# A nanobody against a fungal polyketide cyclase/dehydrase

Target, a polyketide cyclase/dehydrase from Sordariomycetes: MPEIHESITIAAPPSQVWSVLMDLESWPKWNTFVSSIEVQPPHNELAVGSKQTITINKSQSYTNVVSVLQPEKELRWNGSILTPIIFDTKHWCLLEAVDDGRSTTFTQGERFSGILAPVAAAMGKLDELREGYVRMNEDLKRAVEAGKEQSLL

Starting nanobody: EVQLQASGGGLVQAGGSLRLSCAASGRTFSIIATAWFRQAPGKEREFVTAIVASTGSTSYTDSVKGRFTISRDNAKNTVYLEMNSLKPEDTAVYYCATLTDLKGYLGGSDKAFAYWGQGTQVTVSS

Backbone model:
């Protein structure tokens, strides 16, 4: 099964990384890969069972459902790019405290399944997503570390 | 830029068989997958089966698994649906549709399928 795994170390505790990640209205300000994320009613924030629409590369929209939400540790969501039988995705964001809790290893992963997963891989879609997650990880690091500097001042 | 022509519907008794065809023309090289959907009176359109053009991989909704077989003839740009052991609940208008792009709307709906054939009626009498 095709899988993405991309990590980055952010010089801030998991609580600060999580705070930026959960501020969905601000994602367009720092995130050069995900241009918007909107939680669908009746929810107004991420919660287990909430549906949100994310837009990547300003043109590709996906609806997914949160399956795990552990503050400061883990966010997982599942999606279908077509029907679940044809193409299904499982995405995770993991925060691991390192350096005695002063830094965070932030990991984005995604697993693809369904009869179109090998085709998407062959067409370079998975490479496009991997590159986007690398860019998003760098953007998140920059946003979190810039905010930390402002607090110390 | 893909045109689809679905055919092969008809009236058949329960336990019978039918073969549907979905002939594609136009920019057929762009077809990633072909799917069959069906819509019974008063019900929403539902996914039945699909085949991936490049790999030949197939998928079936549970209610038709073991009774229906999707196949393709790449030389003729035609996808077939062999329907065996037909039941009255299989009565519906059957549509074929193609996926030509992994961009755009991907919200787990039939909106991702850009090109649709006209329906062909399948009626299974008891």

The site was mostly hydrophobic, made of target loops carrying L82, I85, I86 and I115, a helical stretch carrying L116, A120 and M123, and neighbouring strands. The nanobody's framework F47 lay against target I85 and I86, CDR2 covered I115 and L116, CDR1 touched M123, and CDR3 reached both the helix and L82.

All structures and binding effects described here were computed, and none was measured. Numbering is sequential along each chain and follows no antibody scheme. Each candidate was made from, and compared with, the best design so far, called the baseline.

## CDR3 beside the target's strands

The first candidate changed L to F at position 106, which was predicted to be tolerated. The leucine had grazed target S61, and the ring also brushed T63, S80 and I81 without settling on any of them. Binder S59 and F113 meanwhile lost their packing on target I115 and I86, respectively. The baseline kept its leucine.

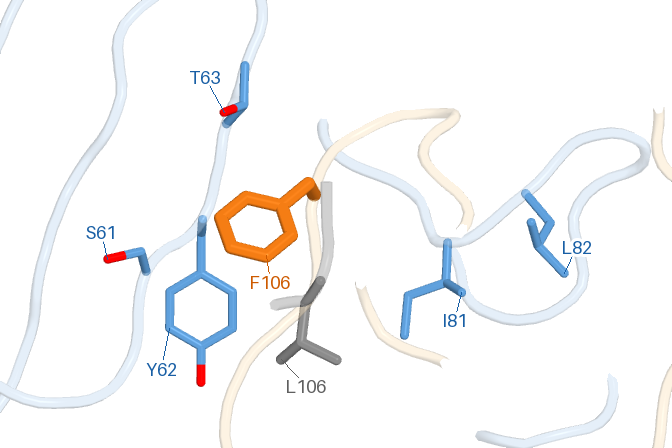
L to F at position 106, with the old side chain gray, the new one orange, and target S61, Y62, T63, I81 and L82 blue. The close-ups each come from a single predicted structure, whose polar contacts are dashed; the description keeps to bonds found in a majority of the models.

With G to W at position 108, the nanobody was predicted to bind worse. The glycine had skimmed target residues S80 to T83, whereas the variant could not be placed reliably. There may have been too little room for an indole, or the loop may have needed glycine's flexibility.

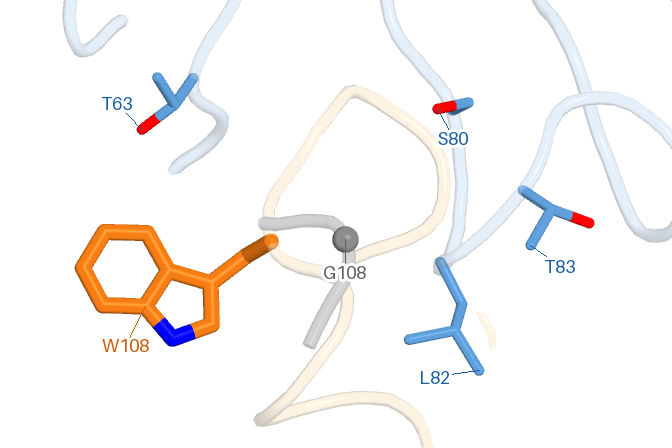
G to W at position 108, with target T63, S80, L82 and T83.

Changing G to P at position 104 left predicted affinity about the same. A faint contact with target S61 disappeared, while binder L102 picked up target V119. The loop apparently accepted a stiffer backbone here, but the change was not carried forward.

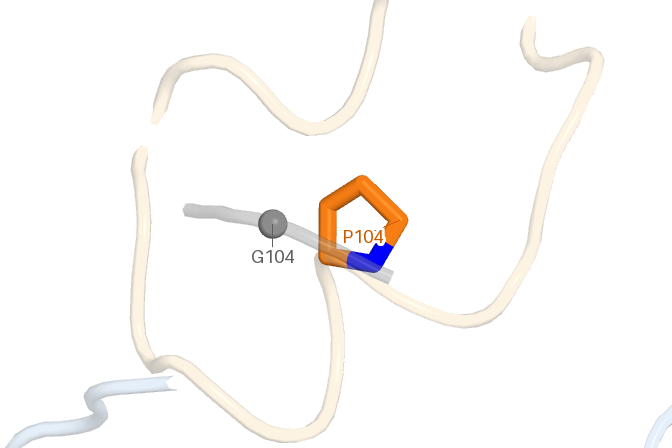
G to P at position 104, with no target residue near enough to be drawn.

## The hydrophobic surface around target I86 and L116

A to Y at position 50, in CDR2, was predicted to be severely damaging. The alanine had been just within reach of target I86 and I115, and the variant had no dependable binding pose. A tyrosine probably could not fit where a methyl group had sat.

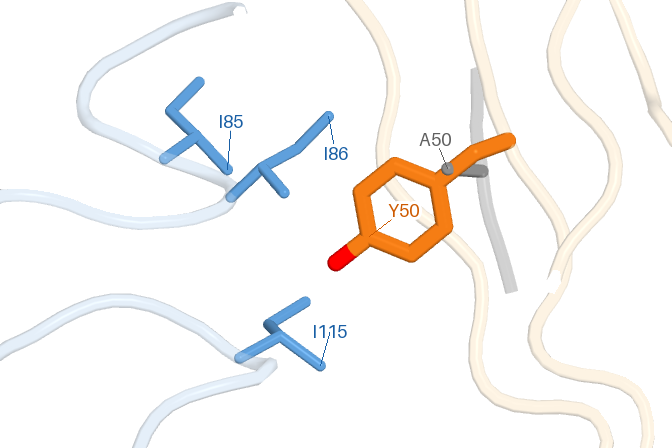
A to Y at position 50, with target I85, I86 and I115.

The next candidate combined S to E at position 59, L to M at position 102 and L to Y at position 106. It outperformed the baseline in silico and replaced it. Binder E59 kept the serine's contact with target I115 and added I85 and I86, presumably through its methylene groups. M102 held on to target A120 and exchanged M123 for F87 and L116. Y106 went from the leucine's marginal contact to packing against target Y62, G79, I81, F87 and T89.

Nearby, the backbone of binder G108 gained a hydrogen bond to target S80. Longer side chains seem to have covered the hydrophobic surface more fully, though no single change could be credited.

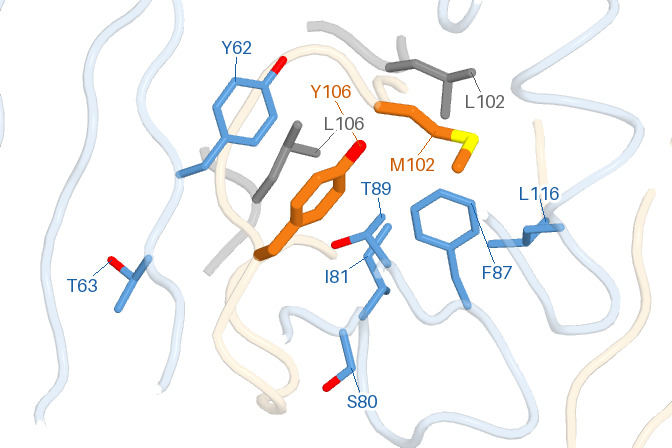
L to M at position 102 and L to Y at position 106, with target Y62, I81, F87, T89 and L116.

Predicted affinity increased with A to L at position 33, in CDR1, and this candidate became the baseline. The alanine had hardly reached target L116, while the leucine packed against it. Filling that gap with an aliphatic group plausibly outweighed a lost contact between binder A112 and target I81.

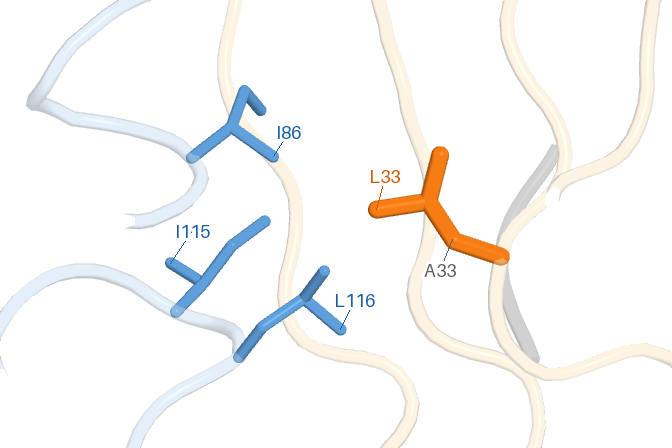
A to L at position 33, with target I86, I115 and L116.

## The CDR loops across the strands and helix

K to S at position 103 was predicted to be neutral, so the lysine stayed. Both residues rested against target Q60, suggesting that this contact needed neither the charge nor the length of lysine.

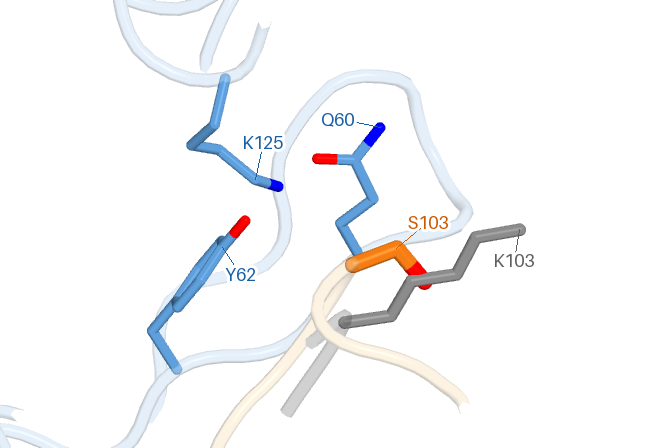
K to S at position 103, with target Q60, Y62 and K125.

A candidate carrying L to K at position 33, Y to F at position 105 and G to A at position 108 was predicted to bind far worse. In the baseline, L33 had packed on target L116, Y105 had lain against target Y62, I81, F87 and T89, and G108 had made backbone hydrogen bonding with target S80. No convincing pose emerged for the variant. A charge against the target's leucine and a methyl group at the glycine were both reasonable suspects, but the effects could not be separated.

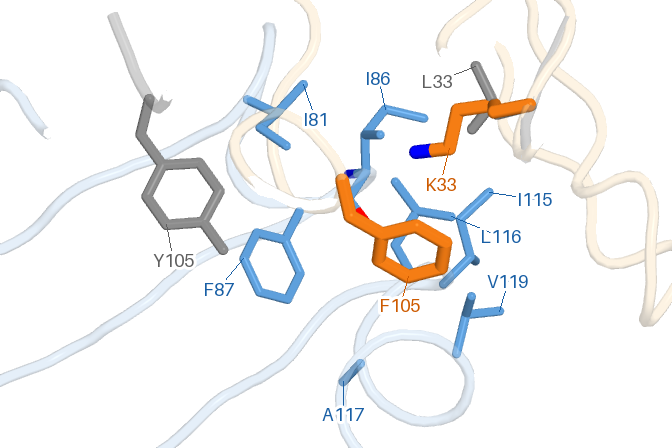
Y to F at position 105 and L to K at position 33, laid onto the earlier design's pose, with target I81, I86, F87, I115 and L116.

Together, I to Y at position 32, E to L at position 59 and G to M at position 108 decreased predicted affinity sharply. Y32 kept target M123 and added V119, while L59 kept target I85 and I86 but lost I115. M108 lay on target L82 and T83, without the glycine's hydrogen bonding to S80. The extra hydrophobic bulk may have been a poor exchange for that backbone pairing, although any of the changes could have contributed.

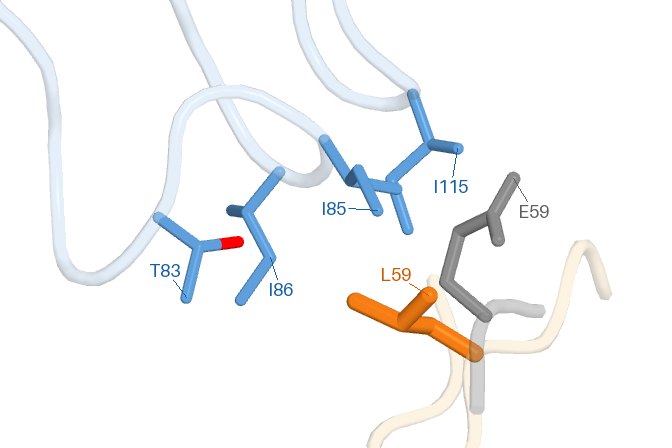
E to L at position 59, with target T83, I85, I86 and I115.

The candidate with M to I at position 102 underperformed in silico. Methionine had touched target I81, F87, L116 and A120, whereas isoleucine gave up I81 and L116 for V119 and M123. A new salt bridge from binder D101 to target K125 did not compensate. The shorter, branched side chain seemed less able to span the site.

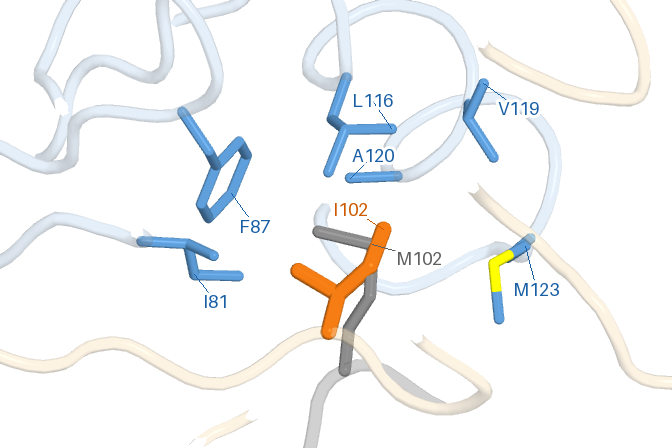
M to I at position 102, with target I81, F87, L116, V119, A120 and M123.

S to V at position 109 was predicted to be damaging. The serine had only brushed target L82, and the valine found no lasting partner. Target I86 lost binder E59 and gained L33, but these small shifts did not explain the result.

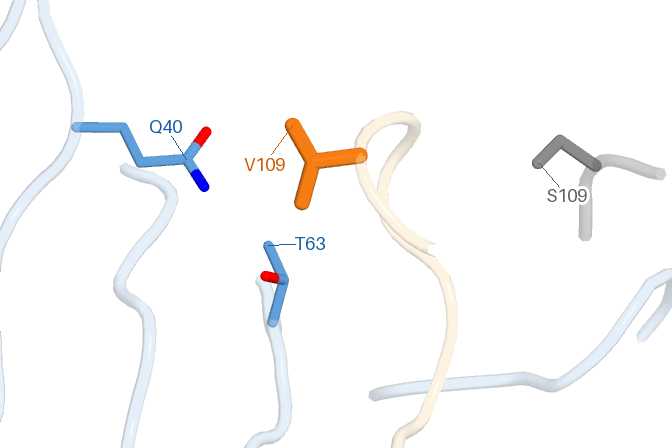
S to V at position 109, with the old binder laid onto the new pose and target Q40 and T63 drawn.

After G to Y at position 104, the nanobody was predicted to bind about as well as the baseline. The glycine's light contacts gave way to packing on target Q60 and S61 and a hydrogen bond to the backbone of target S59. Such interactions on a polar edge may merely replace those with water. The glycine was retained.

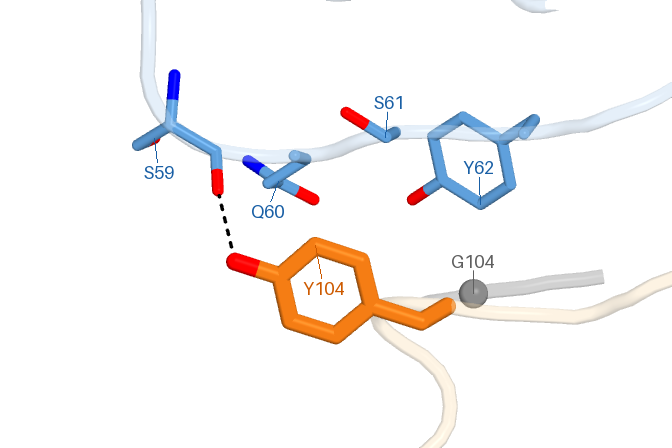
G to Y at position 104, with target S59, Q60, S61 and Y62.

Changing M to Y at position 102 decreased predicted affinity. Of the methionine's partners, only target I81 remained, and binder I32, S57 and E59 came away from target M123, I115 and I86, respectively. Losses so widespread suggested that the rigid ring had shifted the whole nanobody.

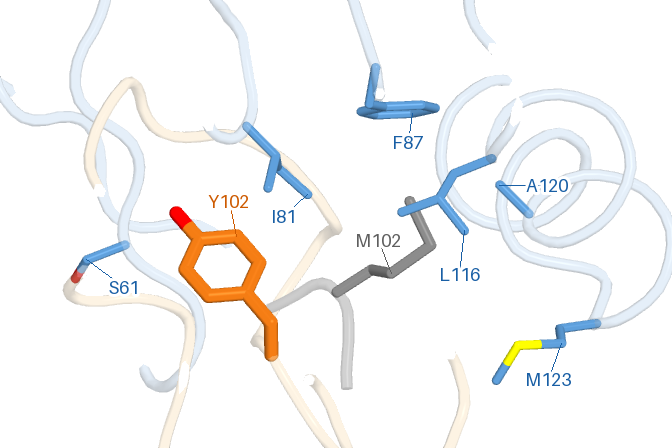
M to Y at position 102, with target I81, F87, L116, A120 and M123.

## The base of CDR3 and target L82

F to P at position 113 was predicted to be advantageous and was carried into the baseline. The phenylalanine had packed on target L82, yet the proline made no consistent contact. Elsewhere, binder F47 left target L82 and gained T83 and I85, binder L33 gained target I86, and binder E59 lost target I86 and I115. The benefit was probably indirect, perhaps a reshaped CDR3 base that let the framework sit differently.

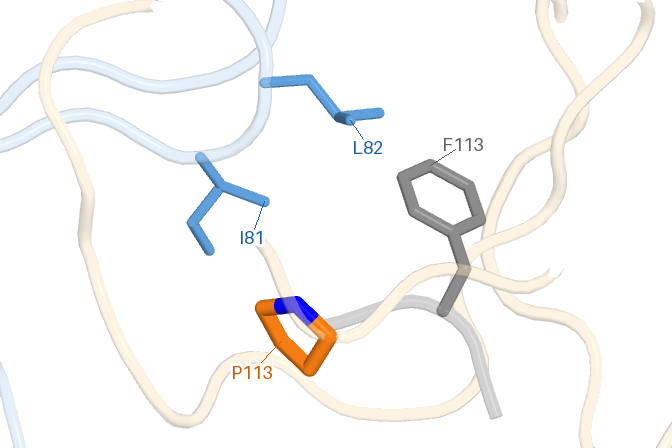
F to P at position 113, with target I81 and L82.

With L to F at position 99, the candidate was predicted to bind worse. Leucine had packed on target I81 and L82, and the ring kept I81 but traded L82 for L116. Binder F37, V52 and M102 lost target L82, L116 and I81, respectively, as though the larger residue had crowded out its neighbours.

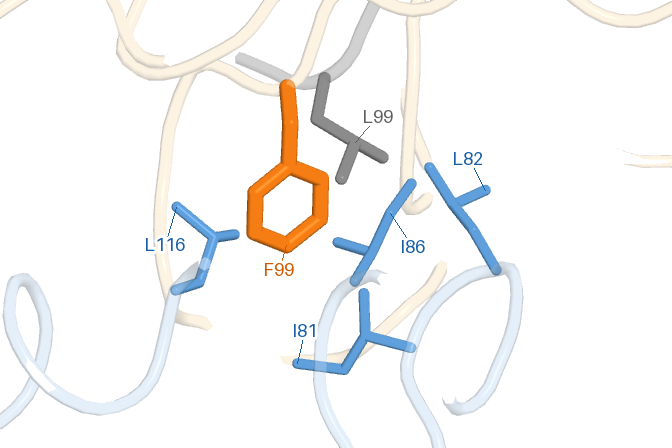
L to F at position 99, with target I81, L82, I86 and L116.

## The interface as a whole

The best design overall: EVQLQASGGGLVQAGGSLRLSCAASGRTFSIILTAWFRQAPGKEREFVTAIVASTGSTEYTDSVKGRFTISRDNAKNTVYLEMNSLKPEDTAVYYCATLTDMKGYYGGSDKAPAYWGQGTQVTVSS

It carried A to L at position 33, S to E at 59, L to M at 102, L to Y at 106 and F to P at 113. It was predicted to bind far better than the starting nanobody, with moderate confidence in the modelled interface. In that model, binder G104 paired its backbone with target S61, while Y105 and Y106 rested on target Y62 and T63.

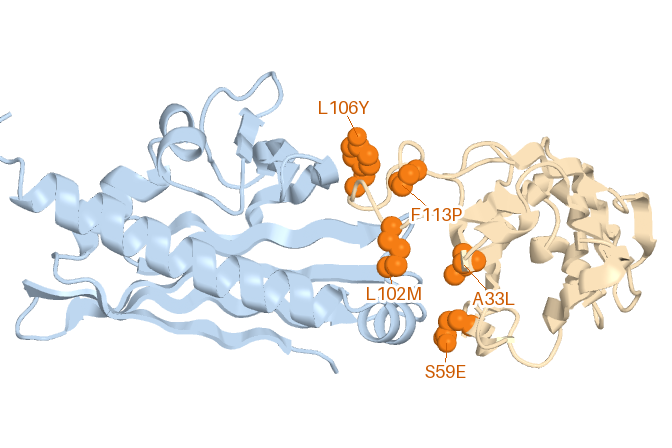
The final complex, with the target pale blue, the binder pale orange and the side chains that differ from the start as orange spheres.

The predictions favored close-fitting hydrophobic side chains at the centre: leucine at binder position 33 against target I86 and L116, leucine at 99 against I81 and L82, and flexible methionine at 102 reaching from I81 and F87 to the helix. Around these, the binder's aromatic F37, F47 and W116 covered the target loop from L82 to I86, and its V52 and S57 held target I115. Binder E59 and Y106 were supported only as part of a combination, proline was preferred to phenylalanine at 113, and positions 103 and 104 were permissive.

They argued against aromatic bulk at binder positions 50, 99, 102 and 108, and against isoleucine at 102 or valine at 109. Every candidate that replaced G108 underperformed in silico, though only tryptophan was tried alone, so the predictions favored keeping that glycine beside target S80.